Side-chain swaps in a nanobody against FliS

The target was the flagellar export chaperone FliS from Domibacillus: MNRKQAREMYVQNAIATASPVEMASLLLQESIKCMKKAKVSMEGSNRFEQNLHLKRAQQCIMEIVPFLNEKTKEGQSVSIVYRRINAMLVEANVKSDLVLIDEAERMVSSLYQAWQDSRKPQ

The starting nanobody, numbered sequentially along its chain like the target, was: QVQLVESGGGLVQAGGSLRLSCAASRSISGIDVMGWYRQAPGKQRELVADITRRGRTVYADSVKGRFTIARDNAKNTAYLQMNSLKPEDTAVYYCNALKYGRGIDDLWGQGTQVTVSS

Here is the predicted structure of the unmutated complex.
Amino acid sequence: MNRKQAREMYVQNAIATASPVEMASLLLQESIKCMKKAKVSMEGSNRFEQNLHLKRAQQCIMEIVPFLNEKTKEGQSVSIVYRRINAMLVEANVKSDLVLIDEAERMVSSLYQAWQDSRKPQ
Amino acid sequence: QVQLVESGGGLVQAGGSLRLSCAASRSISGIDVMGWYRQAPGKQRELVADITRRGRTVYADSVKGRFTIARDNAKNTAYLQMNSLKPEDTAVYYCNALKYGRGIDDLWGQGTQVTVSS
């Protein structure tokens, strides 16, 4: 197992053992990283890397959805936002649209801040 | 309080057209995304179309080529042109607005019924 593969296994294990808030934070951070890589790939006309990074970003976003409490109004609303981000990333990939990736990244950053704020003691 | 108000729904025969409008009840600034969702009885609310402040659009696969979304940023108003309507498009259509910050603030309309008869 090379160093890159070992790092990927470690991130996956951390997600599996983290609390729901910590898990969502890690997935949102990874998604942002992937979106940044996708933008670089897109600017360089590297379609293969663009697709790879955008699909990974989508995976991170959609992994959060099952942990949302959709029995509540708030959980339903948040679930809709996550699904909207996924749709934006799909469209951005199809159209190679940097502006859509930028919009998705801002949405994810806003969600990340909300999750971070929920961890603060009162 | 600011509310989103939908108009333009109704009953139409299959193959027909409708145009939905959504406007804020008061002037508000900084709406980043406006869009339309729909919900049929017993189903989850699903995205129909969204449009960003910079004019980028996302459509559900089921409506691509038939529906067109537009917005007027100065009036904070969104429009959904629905052509070639099918009975499967029957639902309550909700307007939605998103504003980004520390978190995402959303606004929803009360919904307008669209019924497409065969």
């Amino acid at each position: 197992m090379n160093r890159k593969q070992a790092r990927e296994m470690y991130v996956q294990n951390a997600i599996a053992t983290a609390s729901p808030v910590e898990m969502a934070s890690l997935l949102l951070q990874e998604s942002i990283k992937c979106m940044k890589k996708a933008k670089v790939s897109m600017e360089g006309s590297n379609r293969f890397e663009q697709n790879l990074h955008l699909k990974r970003a989508q995976q991170c976003i959609m992994e959060i959805v099952p942990f949302l409490n959709e029995k509540t109004k708030e959980g339903q609303s948040v679930s809709i936002v996550y699904r909207r981000i996924n749709a934006m990333l799909v469209e951005a990939n199809v159209k190679s649209d940097l502006v859509l990736i930028d919009e998705a990244e801002r949405m994810v950053s806003s969600l990340y801040q909300a999750w971070q704020d929920s961890r603060k003691p009162q | 309080q600011v509310q989103l108000v939908e108009s333009g729904g109704g009953l139409v025969q299959a193959g027909g057209s409708l145009r939905l409008s959504c406007a804020a009840s008061r002037s508000i600034s900084g709406i980043d995304v406006m869009g339309w969702y729909r919900q049929a009885p017993g189903k989850q609310r699903e995205l129909v179309a969204d449009i960003t402040r910079r004019g980028r659009t996302v459509y559900a696969d089921s409506v691509k080529g038939r529906f067109t979304i537009a917005r007027d940023n100065a009036k904070n108003t969104a429009y959904l042109q629905m052509n070639s309507l099918k009975p499967e498009d029957t639902a309550v259509y909700y307007c939605n607005a998103l504003k980004y910050g520390r978190g995402i603030d959303d606004l929803w309309g009360q919904g307008t019924q669209v019924t497409v008869s065969s």

Nothing here was measured in a lab: every structure and every outcome was a computed prediction.

Design 1. We begin in the binder's CDR3 with D106L, and predicted affinity was higher. The aspartate had made a hydrogen bond to S77 on a target helix. Leucine gave up that bond and rested against both S77 and V81, while the binder's L98 also reached V81, although its I104 lost contact with the target's M107. A valine is a poor neighbour for a charge, so an uncharged side chain probably suited this spot better. This became the best design so far.

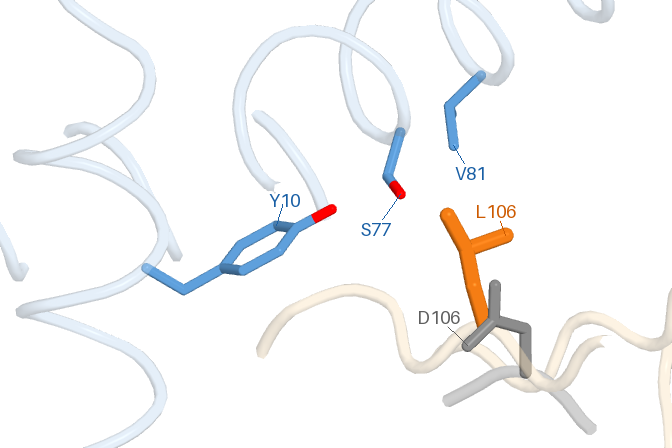
D106L beside the target's Y10, S77 and V81, with the old side chain in gray, the new one in orange and target residues in blue. Each close-up shows one of several predicted models, with close polar atoms joined by dashes; a bond that most other predictions lack is treated as absent in the text.

Design 2. Next came T52K and R56N together in CDR2, and the binder was predicted to bind far more weakly. Its T52 had been lying against the target's E103 and hydrogen bonding to it. Its R56 had stretched across the target's D97, V99 and L100, forming a salt bridge with D97. Asparagine lacks the charge for that bridge, and lysine needs much more room than threonine. But the variant had no reliable docked structure, and this design alone could not divide the blame. Neither swap was kept.

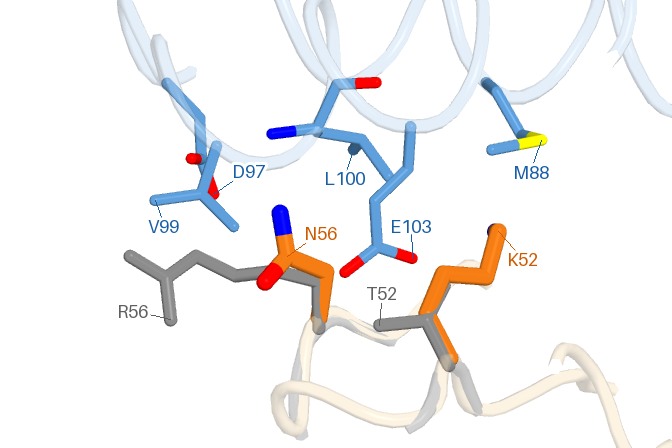
T52K and R56N laid onto the earlier design's pose, near the target's M88, D97, V99, L100 and E103.

Design 3. With Y100R in CDR3, predicted affinity was essentially unchanged. The tyrosine had leaned on the target's R106 and M107. Arginine held those contacts and added the target's S110, but it also put a positive charge close to R106. Elsewhere, the binder's V33 and I104 picked up M107, while its Y37 lost a hydrogen bond to the target's R84. Gains and losses may simply have cancelled, and the tyrosine stayed.

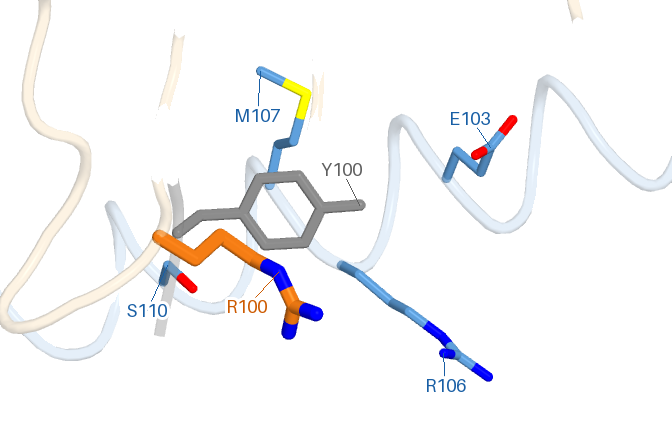
Y100R with the target's E103, R106, M107 and S110.

Design 4. N96Q, at the start of CDR3, lowered predicted affinity. The asparagine had hydrogen bonded to the target's R84. Glutamine offers the same amide on a longer arm, yet it missed R84 and only grazed the target's I80. The binder's Y37 lost its bond to R84 as well. This suggested that reach mattered here as much as polarity, and the swap was dropped.

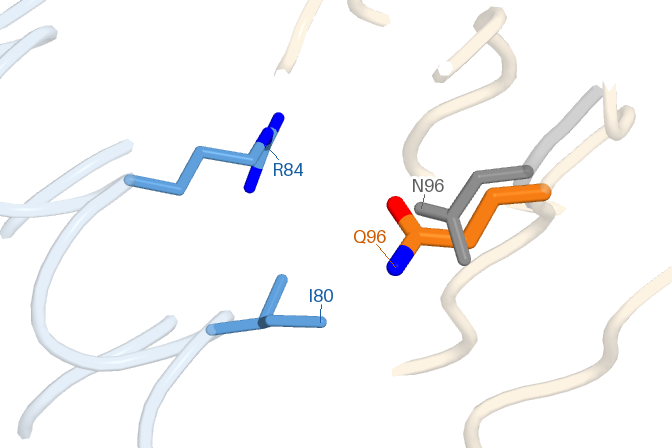
N96Q with the target's I80 and R84.

Design 5. A little further along CDR3, L98F gave a binder predicted to bind more weakly. Phenylalanine touched the same target residues as leucine had: V81, R84 and M107. The losses were among its neighbours, as the binder's Y37 and N96 stopped hydrogen bonding to R84 and its I104 came away from V81. The larger, stiffer ring may have disturbed the arrangement around that arginine. Leucine was retained.

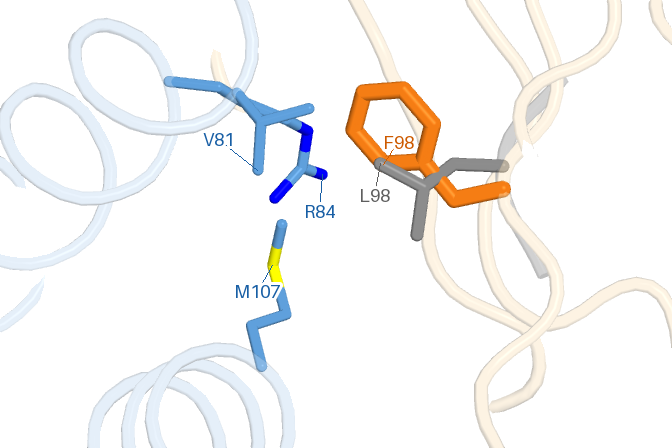
L98F with the target's V81, R84 and M107.

Design 6. When T52R in CDR2 was paired with L98D in CDR3, predicted affinity was far lower. No dependable binding position emerged, so we have only the old contacts to reason from. A long arginine replaced the compact threonine at the target's E103. Aspartate put a charge where leucine had covered the target's V81, M107 and R84, and although R84 might attract it, the other two are nonpolar. Either swap could have done the damage, and both were discarded.

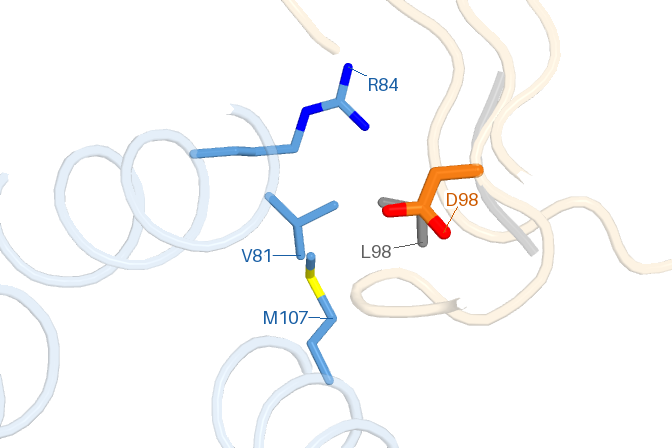
L98D laid onto the earlier design's pose, beside the target's V81, R84 and M107.

Design 7. V58I in CDR2 raised predicted affinity. Valine had sat against A87, M88 and E91 on a target helix, and isoleucine sat against exactly the same residues, so the contacts alone did not explain the gain. Perhaps the extra carbon filled this largely nonpolar patch more snugly. The best design so far now carried I58 along with L106.

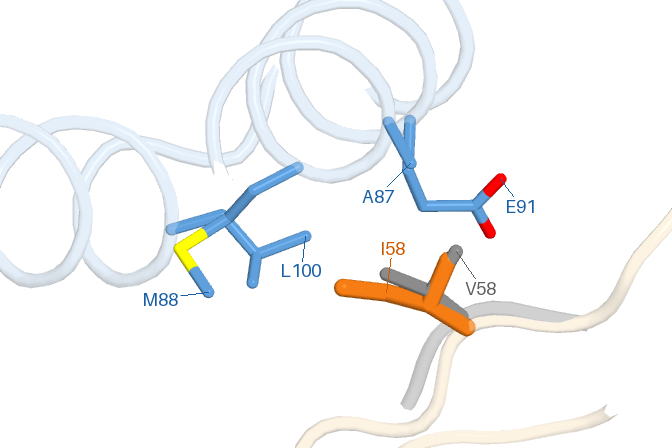
V58I with the target's A87, M88, E91 and L100.

Design 8. Back in CDR3, G103L was predicted to bind more weakly than the best design so far. Glycine had only brushed the target's S110, and leucine found no lasting partner at all. Around the target's E103, the binder's Y100 lost a hydrogen bond, while its T52 gained one and its R54 moved into contact. The leucine apparently added greasy bulk with nothing to bury it against, so glycine remained.

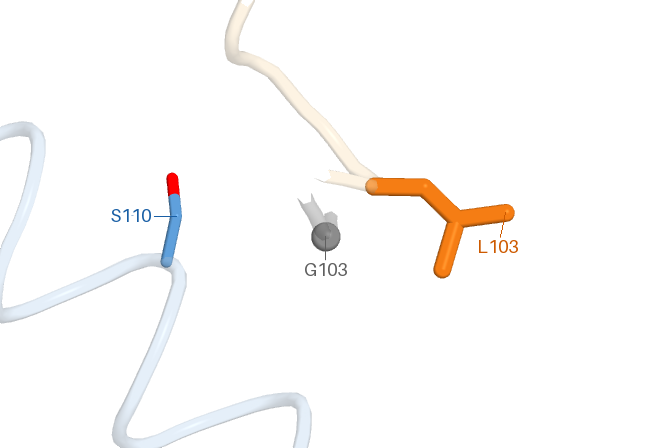
G103L beside the target's S110.

Design 9. With T52K alone in CDR2, predicted affinity was much lower. The threonine had been tucked against the target's E103, and with lysine the complex could no longer be placed with confidence. You might expect a lysine to welcome a nearby glutamate, but opposite charges help only if the side chain fits, and space here was probably tight. The swap was rejected, and it could have accounted for the drop in design 2 without any help from R56N.

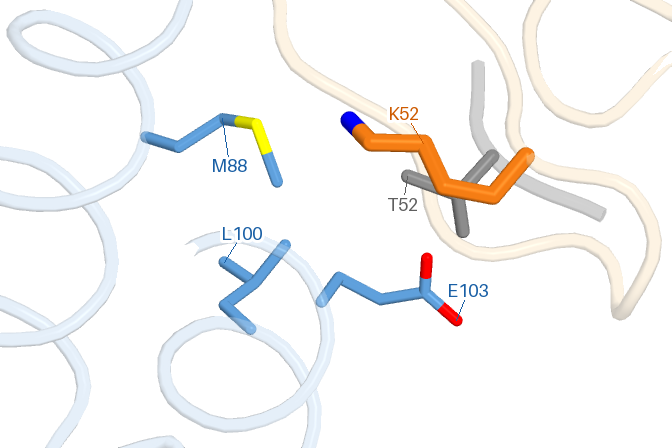
T52K with the target's M88, L100 and E103.

Design 10. G103Y in CDR3 left predicted affinity about where it was. Where glycine had skimmed the target's S110, tyrosine extended to its A114 and D117 and hydrogen bonded to D117. The binder's I104 regained the target's M107, but its Y100 again lost the bond to E103. So a large side chain could be tolerated here, and the new contacts may have offset a cost that leucine could not. With no net gain, glycine stayed.

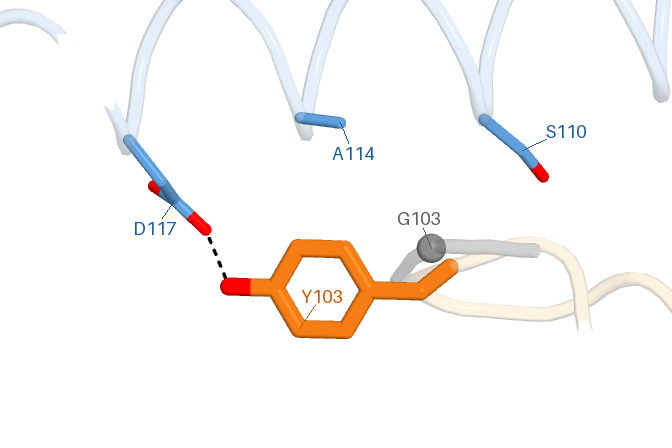
G103Y with the target's S110, A114 and D117.

Design 11. Combining T57R in CDR2 with L106F in CDR3 made predicted affinity lower. Binder position 57 hardly met the target's E91, whether as threonine or arginine. Phenylalanine kept leucine's contacts with the target's S77 and V81 and added V78. Meanwhile, the binder's I58 gained the target's L100, and its L98 lost M107. These contacts did not reveal which swap was responsible, and neither went forward.

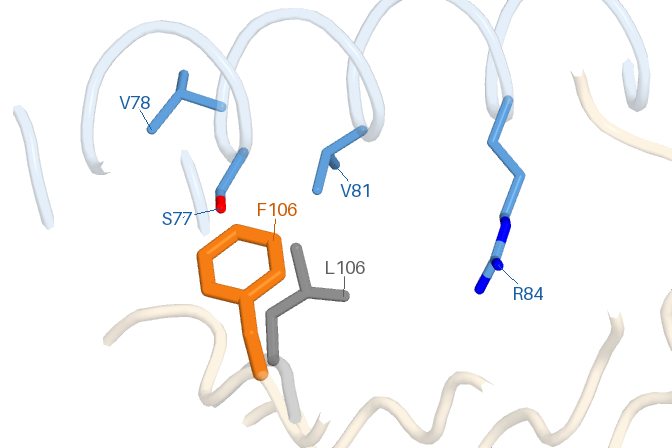
L106F with the target's S77, V78, V81 and R84.

Design 12. With L106Q in CDR3, the nanobody was predicted to bind more tightly. Leucine had simply rested on the target's S77 and V81. Glutamine still lay against V81, and it hydrogen bonded to both the side chain and the backbone of S77. The binder's G103 also gained a backbone hydrogen bond with the target's S110, and its I104 took over from L98 on M107. Glutamine seemed to unite the hydrogen bonding of the original aspartate with the uncharged packing of leucine. This was the new best design so far.

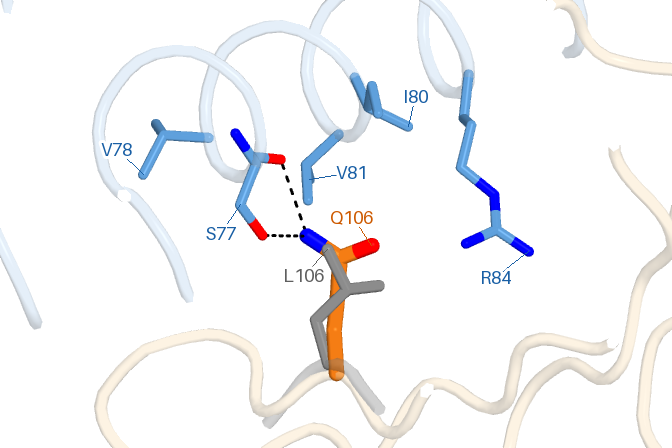
L106Q with the target's S77, V78, I80, V81 and R84.

Design 13. For T52R in CDR2 together with N96G in CDR3, predicted affinity was far lower, and no trustworthy complex was obtained. Glycine removed the side chain that had hydrogen bonded to the target's R84, and arginine again replaced the small threonine beside the target's E103. The pattern fitted crowding at binder position 52, although arginine was never tested there alone and N96G may have contributed. Both swaps were set aside.

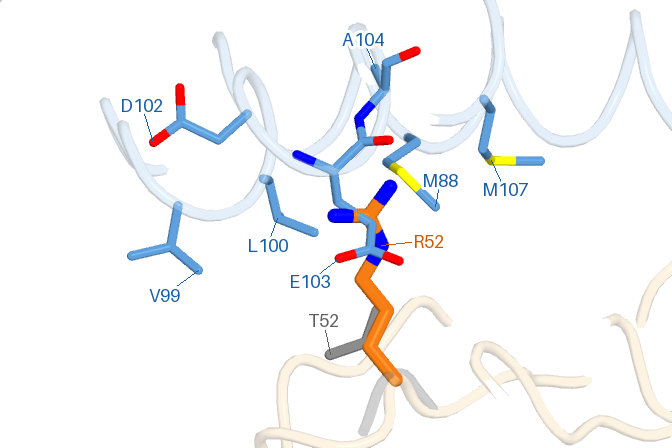
T52R laid onto the earlier design's pose, among target residues including M88, L100, E103 and M107.

Design 14. The pair T57R in CDR2 and L98Y in CDR3 was predicted to bind much more weakly. Binder position 57 still made only glancing contact with the target's E91. Leucine 98 had lain against the target's R84, whereas tyrosine lay against V81 and M107 instead. Some packing appeared elsewhere, but the salt bridges from the binder's D32 to the target's R106 and from the binder's R102 to the target's D117 were lost. So was the hydrogen bond from its Y100 to the target's E103. The binder may have shifted on the helices, and the pair was not kept.

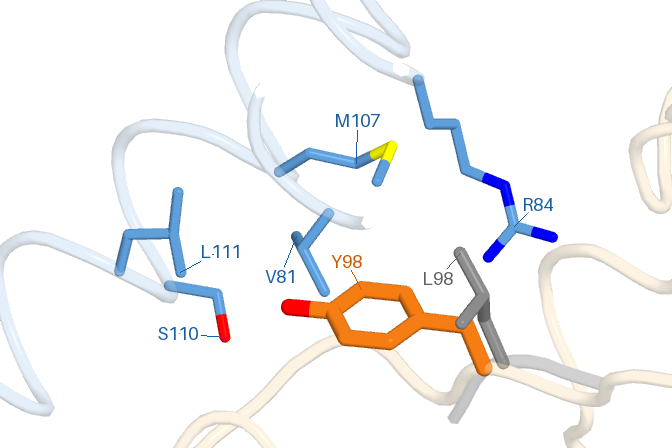
L98Y with the target's V81, R84, M107, S110 and L111.

Design 15. L98Y by itself also lowered predicted affinity, though less severely. Tyrosine left the target's R84 for M107, and the binder's V33 and D50 closed in on R84. The same salt bridges broke, along with the backbone bond between the binder's G103 and the target's S110. As with phenylalanine, a ring at this CDR3 position seemed to unsettle other contacts, so leucine stayed. The comparison also implied that T57R had added to the loss in design 14, for reasons its own contacts did not show.

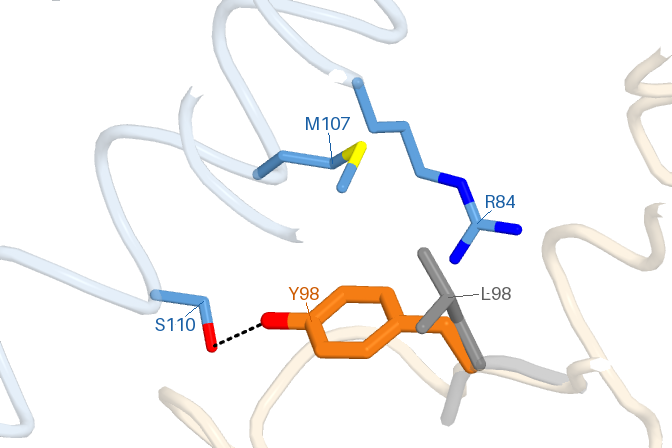
L98Y with the target's R84, M107 and S110.

Design 16. After I58E in CDR2, predicted affinity was far lower. Isoleucine had covered the target's A87, M88 and E91, and the glutamate variant had no convincing binding position. In the old arrangement, its negative charge would have faced nonpolar side chains and another glutamate. Burying a charge next to a like charge was a plausible cause, and isoleucine was retained.

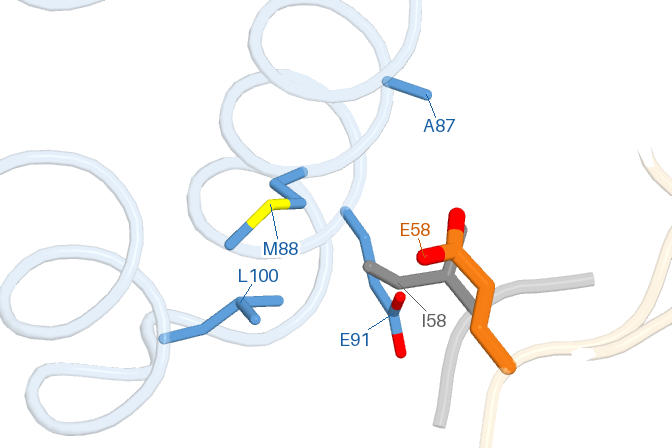
I58E with the target's A87, M88, E91 and L100.

Design 17. N96T and Y100L were made together in CDR3, and predicted affinity was higher. Threonine preserved asparagine's hydrogen bond to the target's R84 and also packed against it. Leucine stayed on the target's R106 and M107 but gave up tyrosine's packing and hydrogen bond with E103. The binder's T52 and the backbone of its R54 now bonded to E103 instead, and its V33 reached M107. Its Y37 and G103 lost hydrogen bonds to the target's R84 and S110, respectively. The compact side chains may have let the loops settle better, but neither could be credited separately. Both were carried into the best design so far.

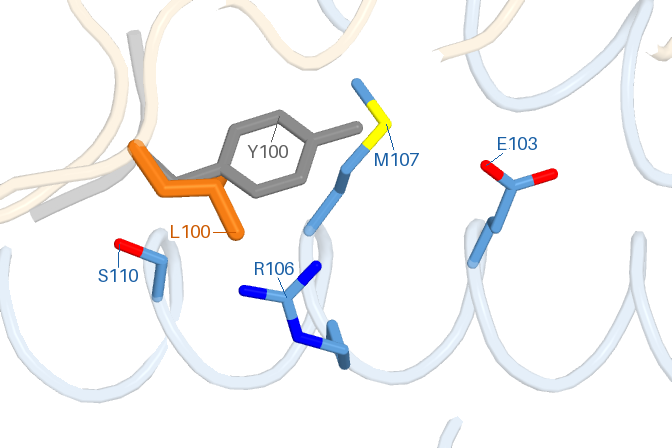
Y100L with the target's E103, R106, M107 and S110.

Design 18. D50N in CDR2 left the nanobody predicted to bind far more weakly. The aspartate had formed a salt bridge with the target's R84, and without it the binder's placement became uncertain. Asparagine is nearly the same size and shape, so the missing negative charge was the likely cause. Aspartate stayed.

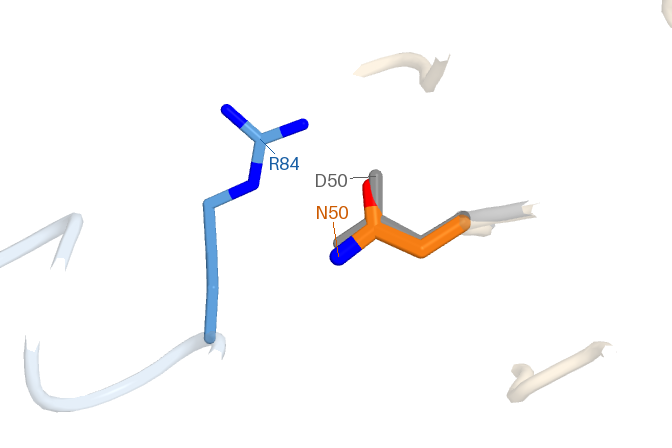
D50N laid onto the earlier design's pose, beside the target's R84.

The best overall was design 17, which differed from the start by V58I, N96T, Y100L and D106Q. Its interface was modelled with confidence, and its predicted affinity was far higher than the starting nanobody's.

Its sequence was: QVQLVESGGGLVQAGGSLRLSCAASRSISGIDVMGWYRQAPGKQRELVADITRRGRTIYADSVKGRFTIARDNAKNTAYLQMNSLKPEDTAVYYCTALKLGRGIDQLWGQGTQVTVSS

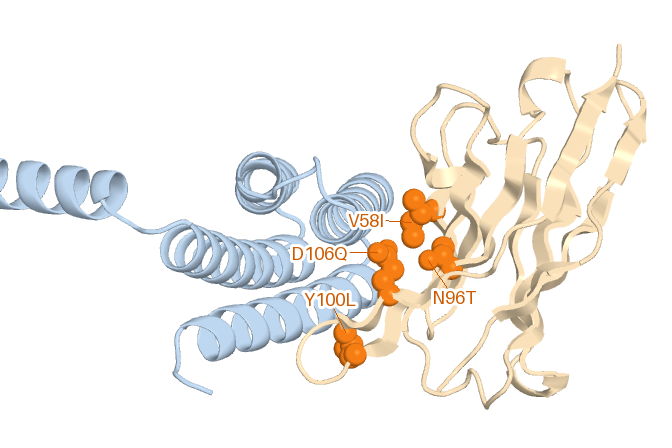
The whole final complex, with the target in pale blue, the binder in pale orange and the side chains that differ from the start as orange spheres.

So what did this target want? The predictions favored a binder built around the target's R84, with a negative charge at binder position 50, a short hydrogen-bonding side chain at 96 and leucine at 98. They favored a small residue such as threonine at binder position 52, against the target's E103, and isoleucine at 58, over the target's A87, M88 and E91. At binder position 106, glutamine did best, bonding to the target's S77 while covering V81. Leucine at binder position 100 suited the target's R106 and M107, at least in company with T96.

Other binder residues completed the modelled interface, although their importance was not tested separately. D32 and R56 made salt bridges to the target's R106 and D97, Y37 and W108 lay on the target's I80, and I104 covered the target's V81, M107 and L111.

The predictions argued most strongly against removing the binder's charge at 50, putting a long basic side chain at 52, or placing glutamate at 58. They also disfavored aromatic rings at 98, the longer glutamine at 96 and added bulk at 103, which at best broke even. Throughout, they tended to favor side chains that fitted the available space and left the surrounding polar contacts well supplied with partners.